Minibinder variants against a DUF5659 domain-containing protein

The binder covers a surface of helix, strand and loop on a DUF5659 domain-containing protein from unclassified Caudoviricetes. Proline, leucine, valine and aromatic side chains make much of this patch nonpolar, with a few charged residues alongside. The 66-residue minibinder lays two helices across it. All structures and binding effects here are computed rather than measured, and may be mistaken.

Target sequence: MEQPRTFKEALPMGFALLMSARLSEMGIKNSEIKDVKLGVNNFFVELEGTKGKFFWKKDYFVRFIFNSYRNPKDYDIVTRRIYK

Starting design: MTKRERIKKAIEAGIFMLRKLLDKIEEVEREPPSEESRGHIENLIDIAKTVIESHAQRIKDILEEN

Structure prediction before any mutation:
């Protein structure tokens, strides 16, 4: 079973660019898509990434909730730390 | 990563997304027809088209790098 490693190649450019900008603002790096869920008028992109350096790296789950298939700016975001 | 490896990963990403979209379209088609289900399928087709266009452009960009 294959999952994409980057959202830039799996998603249309408008959505991918907004996700990249928001993740960069949060300092989250090395993001990988874990799932995409497709609703009637919205869709979710779920990914995991890391924040911090070296021994202080922390894993995060991020869910982008796009409230429109046509307007990338209409989104919400949920973040949650993953403890290992 | 080589250009070939990057292109392979781009193709894999596109297949992943298109499989999800197709599976969802088929799921919605098993429901009784309605204005809501028709709109849902239209949304899925719209994003599938843009996924294909974006994927093709990304591969073209990789091939044109020096």
């Amino acid at each position: 079973m294959e999952q994409p490693r980057t959202f830039k190649e799996a998603l249309p450019m408008g959505f991918a660019l907004l996700m990249s900008a928001r993740l960069s603002e949060m300092g989250i790096k090395n993001s990988e898509i874990k799932d995409v869920k497709l609703g009637v008028n919205n869709f979710f992109v779920e990914l995991e990434g890391t924040k911090g350096k070296f021994f202080w790296k922390k894993d995060y789950f991020v869910r982008f909730i796009f409230n429109s298939y046509r307007n990338p700016k209409d989104y919400d975001i949920v973040t949650r730390r993953i403890y290992k | 990563m080589t250009k070939r490896e990057r292109i392979k990963k781009a193709i894999e990403a596109g297949i992943f997304m298109l499989r999800k979209l197709l599976d969802k379209i088929e799921e919605v088609e098993r429901e009784p027809p309605s204005e809501e289900s028709r709109g849902h399928i239209e949304n899925l087709i719209d994003i599938a088209k843009t996924v294909i266009e974006s994927h093709a452009q990304r591969i073209k960009d990789i091939l044109e790098e020096n």

Target residues are always labelled as such, and all others are the binder's. Each trial is compared with the running best, initially the starting design.

Trial 1. Predicted consequence of Ala10→Trp + Gly14→Tyr: weakened binding. In helix 1, Ala10 only grazes target Glu9 and Gly14 has no lasting contact. The variant cannot be placed reliably on the target, perhaps because there is too little room for two large rings.

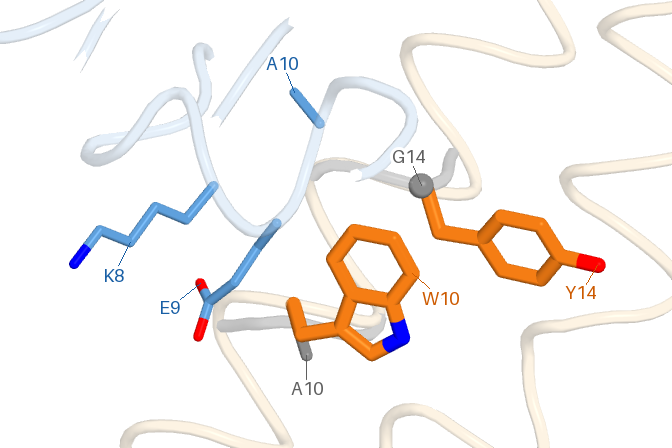
Ala10→Trp + Gly14→Tyr overlaid on the earlier pose near target Lys8, Glu9 and Ala10, with old side chains gray, new ones orange and target residues blue. Each close-up shows one of several predicted models, with close polar atoms joined by dashes; some don't hold up in repeat predictions, and the text doesn't count them.

Trial 2. Binding-wise, the Lys20→Asn + Asn43→Leu variant is predicted to be impaired. Lys20 in helix 1 forms a salt bridge with target Asp35, while Asn43 in helix 2 hydrogen-bonds to the target Val40 backbone and rests on target Tyr69. No dependable pose emerges, but the swaps remove the charge and the amide suited to those bonds.

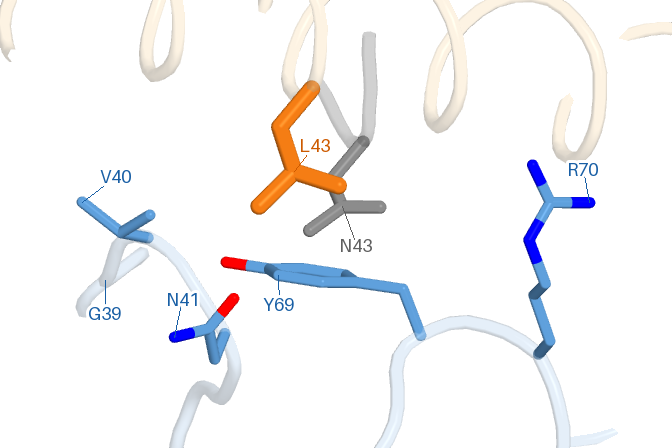
Asn43→Leu beside target Val40, Asn41, Tyr69 and Arg70.

Trial 3. Ala13→His + His40→Tyr probably impairs binding, as modelled. Ala13 in helix 1 sits against target Ala10. His40 in helix 2 lies on target Gly39 and Val40, bonding to the glycine's backbone. The new pose is uncertain, though either larger side chain could disturb a close fit.

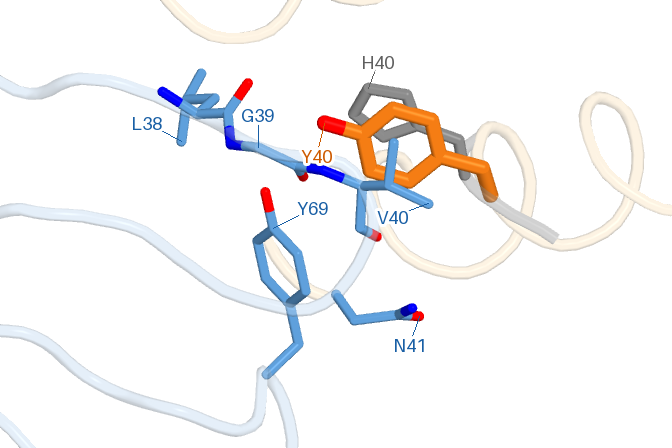
His40→Tyr overlaid on the earlier pose, near target Leu38, Gly39 and Val40.

Trial 4. For the Glu12→Lys + Leu21→Ile + Ile47→Phe variant, the predicted affinity improves. Position 12 loses a faint contact with target Glu2, and position 21 stays on target Leu38. In helix 2, Phe47 keeps target Pro12, Phe43 and Tyr69, a ring-lined site that may suit an aromatic partner. Lys20 and Lys24 gain bonds to the target backbone, while His40 loses its own. No single swap can be credited, and all three enter the running best.

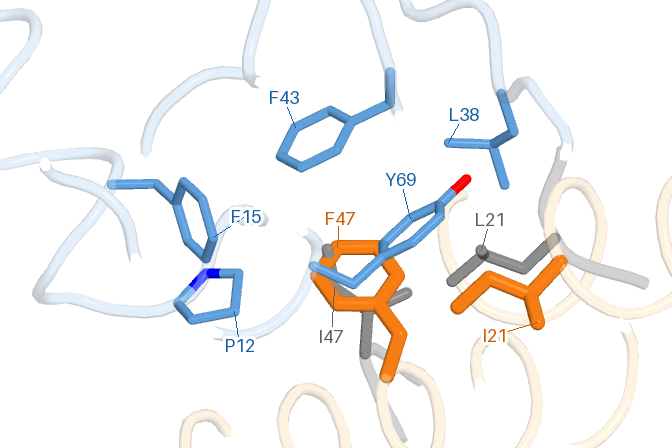
Ile47→Phe + Leu21→Ile with target Pro12, Leu38, Phe43 and Tyr69.

Trial 5. Computed consequence of Met17→Ile + Lys24→Glu + His40→Lys: weakened binding. Met17 in helix 1 spans target Ala10, Leu11 and Val36, whereas the shorter isoleucine reaches only the valine. Position 24 loses its bond to the target Leu38 backbone, and position 40 stays on target Val40. Either loss could contribute.

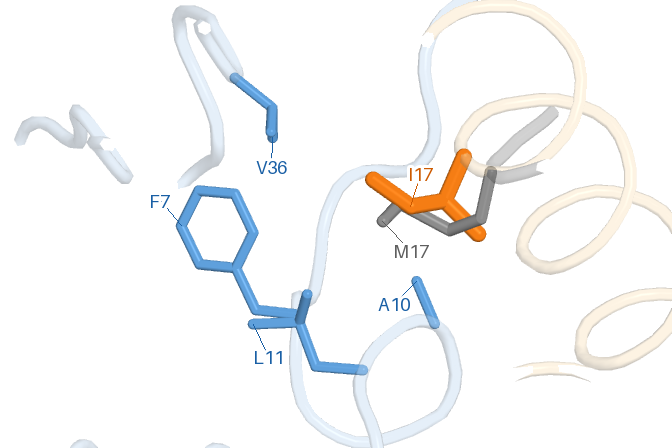
Met17→Ile facing target Ala10, Leu11 and Val36.

Trial 6. Binding-wise, the Phe47→Val variant is modelled as impaired. Phe47 nestles among target Pro12, Phe43 and Tyr69, and valine yields no trustworthy pose. This lone swap suggests that the site needs more nonpolar bulk than valine offers.

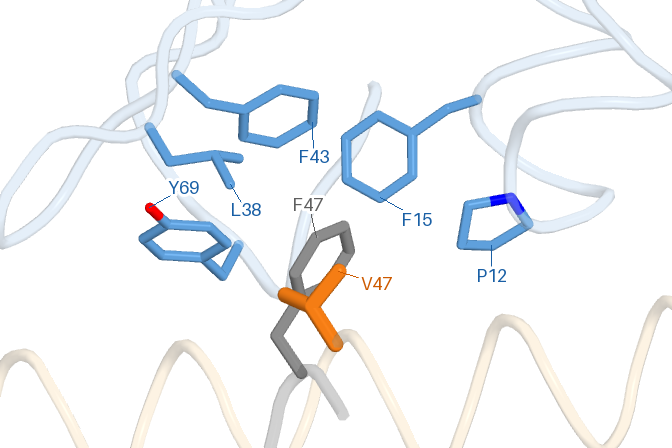
Phe47→Val among target Pro12, Phe43 and Tyr69.

Trial 7. Gly39→Arg probably improves binding, by a large computed margin. Glycine has no regular contact and arginine merely brushes target Val40 and Asn41, so direct contacts explain little. Replacing flexible glycine may steady helix 2: neighbouring His40 now bonds to the backbone of target Leu38 and Gly39, and Glu36 returns to target Val40. The swap joins the running best.

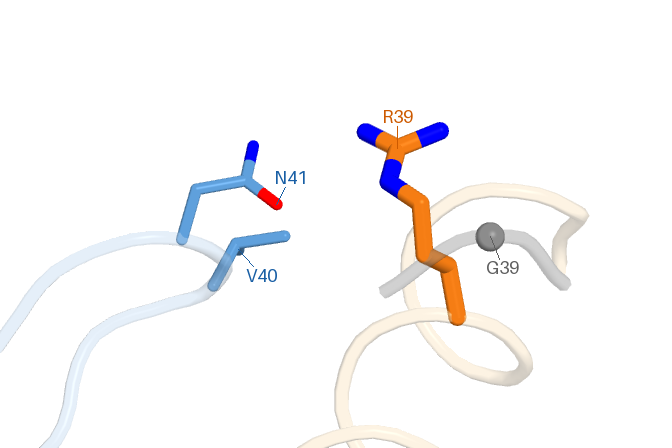
Gly39→Arg near target Val40 and Asn41.

Trial 8. For the Leu44→Ile variant, the predicted affinity holds roughly steady. This helix 2 side chain shifts from target Leu38 to target Tyr69, apparently an even trade of nonpolar contacts. The running best keeps leucine.

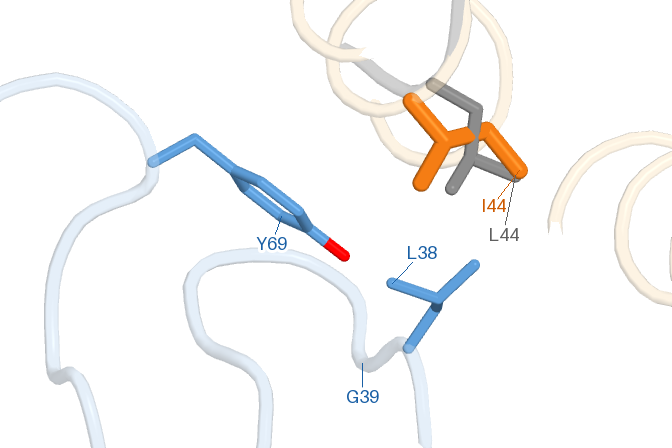
Leu44→Ile with target Leu38, Gly39 and Tyr69.

Trial 9. Predicted consequence of Leu44→Trp + Phe47→Ile + His55→Trp: greatly weakened binding. Leu44 and Phe47 both cover target Leu38, while His55, further along helix 2, bonds to the target Glu9 backbone and touches target Ala10. The variant's placement is unresolved. Crowding by tryptophan, a lost hydrogen bond and the missing phenyl ring are all possible causes.

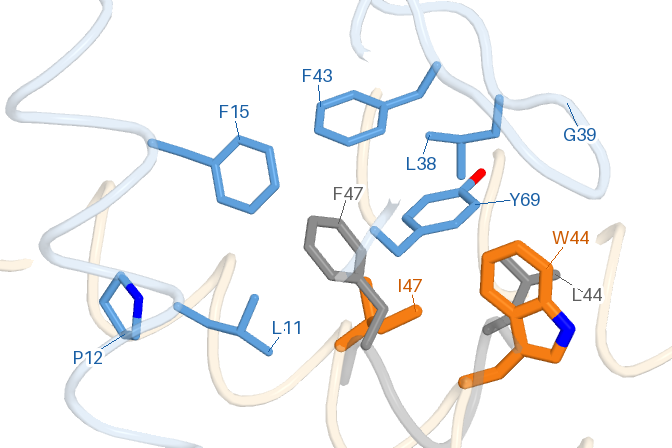
Phe47→Ile + Leu44→Trp with target Pro12, Leu38, Phe43 and Tyr69.

Trial 10. Binding-wise, the Met17→Glu + His55→Asn + Arg58→Val variant is predicted to be severely impaired. Glu17 keeps target Val36 but loses target Ala10 and Leu11. Asn55 preserves the backbone bond to target Glu9, while Val58 gives up most of arginine's contact with that residue. Charge on a nonpolar patch is a plausible cause, though this trial does not isolate it.

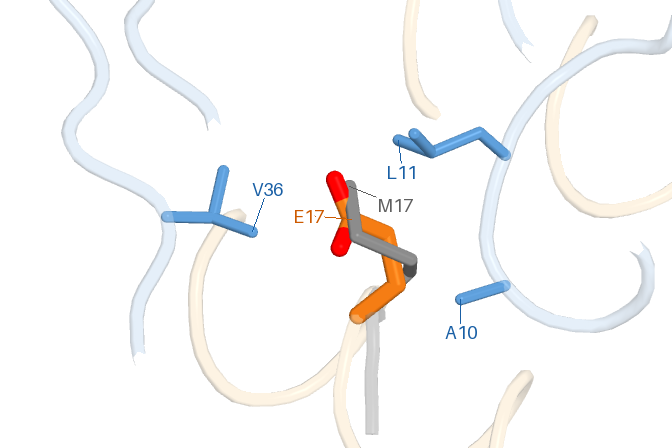
Met17→Glu facing target Ala10, Leu11 and Val36.

Trial 11. Ala13→Ile + Phe47→Trp + Ser54→Tyr probably impairs binding, and the predicted drop is large. Ala13 meets target Ala10, Phe47 and Ser54 share target Pro12, and Ser54 bonds to the target Met13 backbone. Every swap adds bulk, so overfilling is plausible, but there is no reliable pose to confirm it.

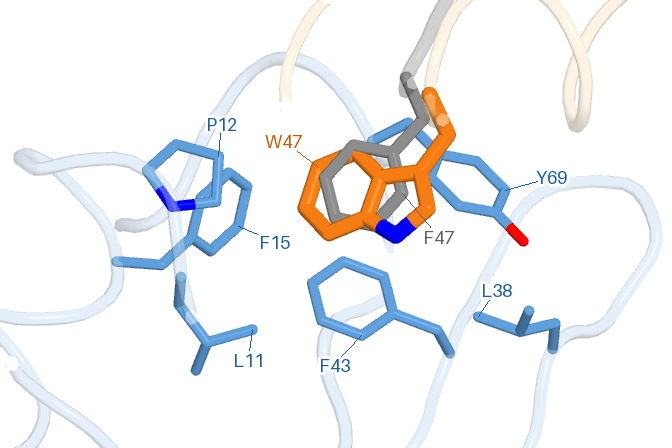
Phe47→Trp among target Pro12, Leu38, Phe43 and Tyr69.

Trial 12. For the Ala13→Met + Ile15→Phe + His40→Thr variant, the computed affinity declines. Met13 adds contact with target Glu9, and position 15 stays off the interface. Thr40 still touches target Val40 but lacks histidine's backbone bonds, and Asn43 loses its bonds to target Val40 and Asn41. A looser hold on this loop may outweigh the added packing.

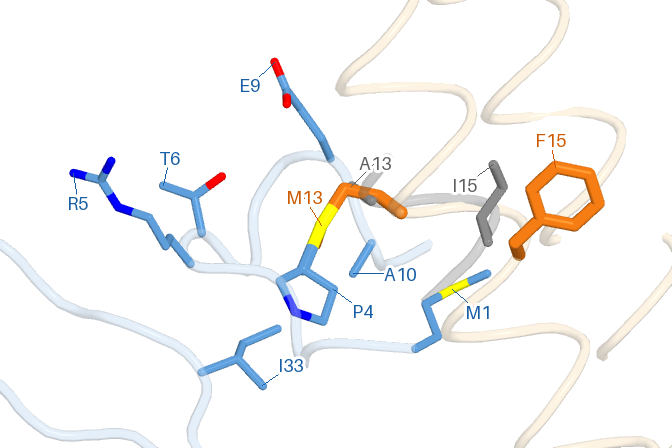
Ala13→Met + Ile15→Phe with target Pro4, Glu9 and Ala10.

Trial 13. Modelled consequence of Ser54→Asn: essentially preserved binding. Asparagine, like serine, touches target Pro12 and bonds to the target Met13 backbone, so either small polar group seems to serve. The running best retains serine.

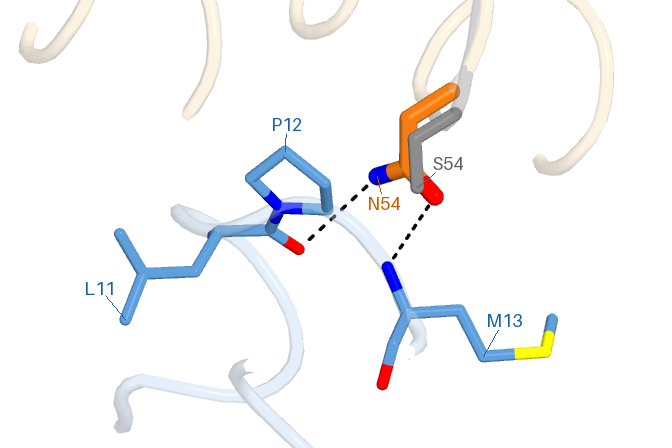
Ser54→Asn beside target Leu11, Pro12 and Met13.

Trial 14. Binding-wise, the Leu44→Ser + His55→Lys variant is expected to be badly impaired. Ser44 loses target Leu38, and His40 no longer bonds to that residue's backbone. Lys55 leaves target Ala10 but bonds to the backbone of target Glu9 and Leu11. Lost nonpolar cover at position 44 may matter, although the lysine could also contribute.

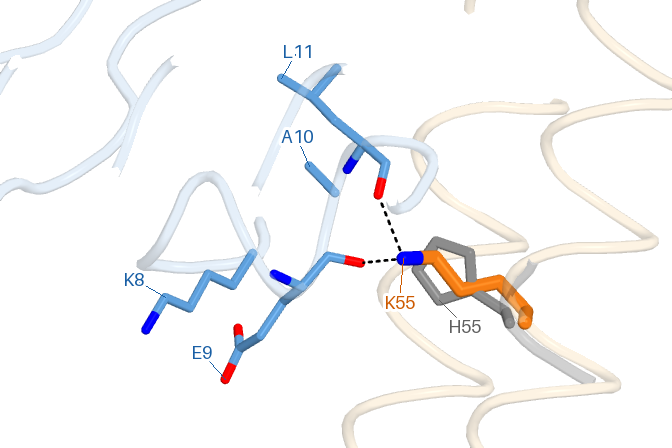
His55→Lys near target Glu9, Ala10 and Leu11.

Trial 15. Phe16→Ile + Arg39→Ile probably improves binding, according to the prediction. Position 16 in helix 1 moves from target Ile33 and Val36 to target Glu2, Gln3 and Pro4, and Lys20 regains its bond to the target Val36 backbone. Ile39 skims target Val40 and Asn41 as arginine does, suggesting that charge is not essential there. Both swaps pass into the running best, their separate effects unknown.

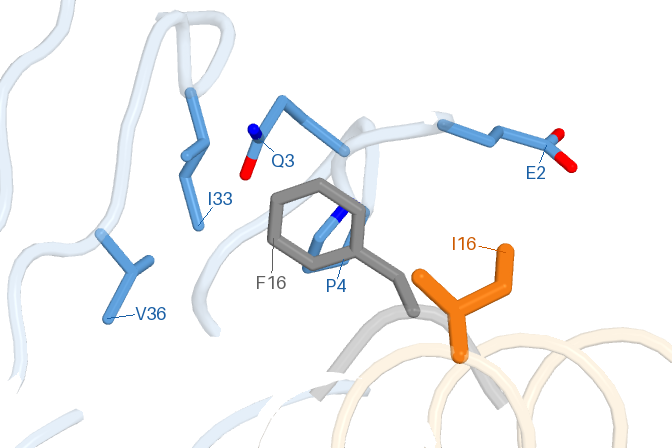
Phe16→Ile with target Glu2, Gln3, Pro4, Ile33 and Val36.

Trial 16. For the Glu36→Met variant, the modelled affinity stays about level. Either side chain leans on target Val40 from helix 2, so this contact seems indifferent to charge. The running best keeps glutamate.

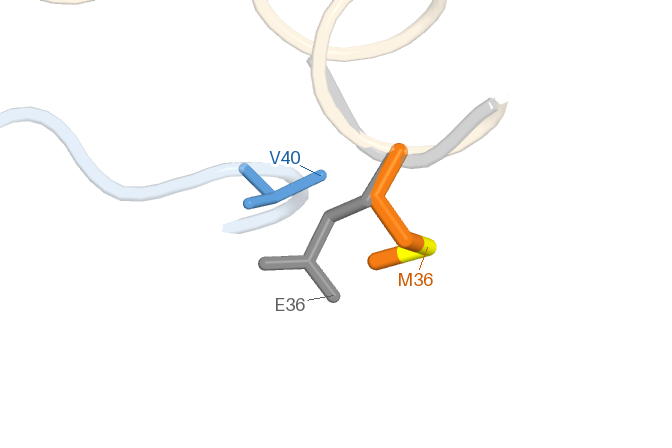
Glu36→Met beside target Val40.

Trial 17. Predicted consequence of Met17→Glu: sharply weakened binding. Met17 lies against target Leu11 and Val36, and the variant has no credible pose. The swap is damaging without its partners from trial 10, probably because burying a carboxylate against nonpolar side chains is costly.

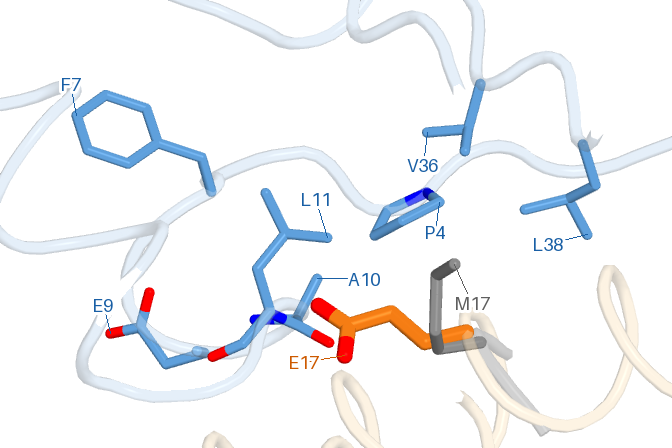
Met17→Glu overlaid on the earlier pose, near target Ala10, Leu11 and Val36.

The overall best is the trial 15 design, predicted to bind far better than the start. Its net swaps are Glu12→Lys + Phe16→Ile + Leu21→Ile + Gly39→Ile + Ile47→Phe.

Final design: MTKRERIKKAIKAGIIMLRKILDKIEEVEREPPSEESRIHIENLIDFAKTVIESHAQRIKDILEEN

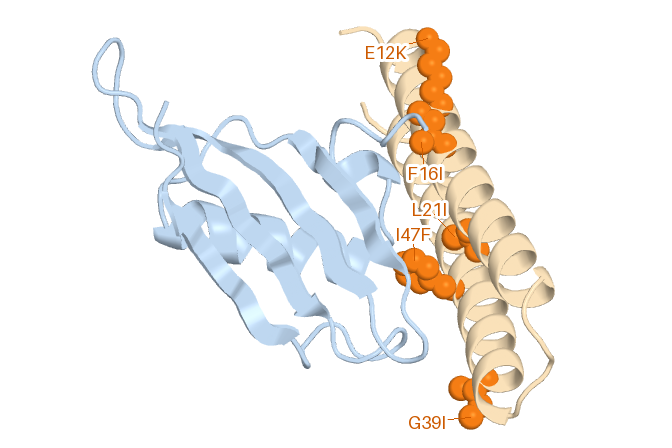
The whole final complex, with the target pale blue, the binder pale orange and side chains that differ from the start as orange spheres.

Against this target, the predictions favor a nonpolar core: long, uncharged Met17 on target Leu11 and Val36, aromatic Phe47 among target Pro12, Leu38, Phe43 and Tyr69, and leucine or isoleucine at binder position 44. They also favor arginine or isoleucine over glycine at binder position 39, possibly for a steadier helix.

Around that core, the best design has Ile16 on the target's N-terminal loop, and pairs Lys20 with target Asp35, Asp46 with target Arg70, and Lys9 and Arg58 with target Glu9. His40, Asn43, Ser54 and His55 supply polar groups that bond to the target backbone, and asparagine can stand in for that serine.

The clearest things to avoid in the binder are negative charge at position 17, a side chain as small as valine at 47 and glycine at 39. Combined swaps also caution, less certainly, against serine at 44, replacing His40, stripping the polar groups from 20 and 43, and placing large rings at 10, 14, 44, 54 or 55.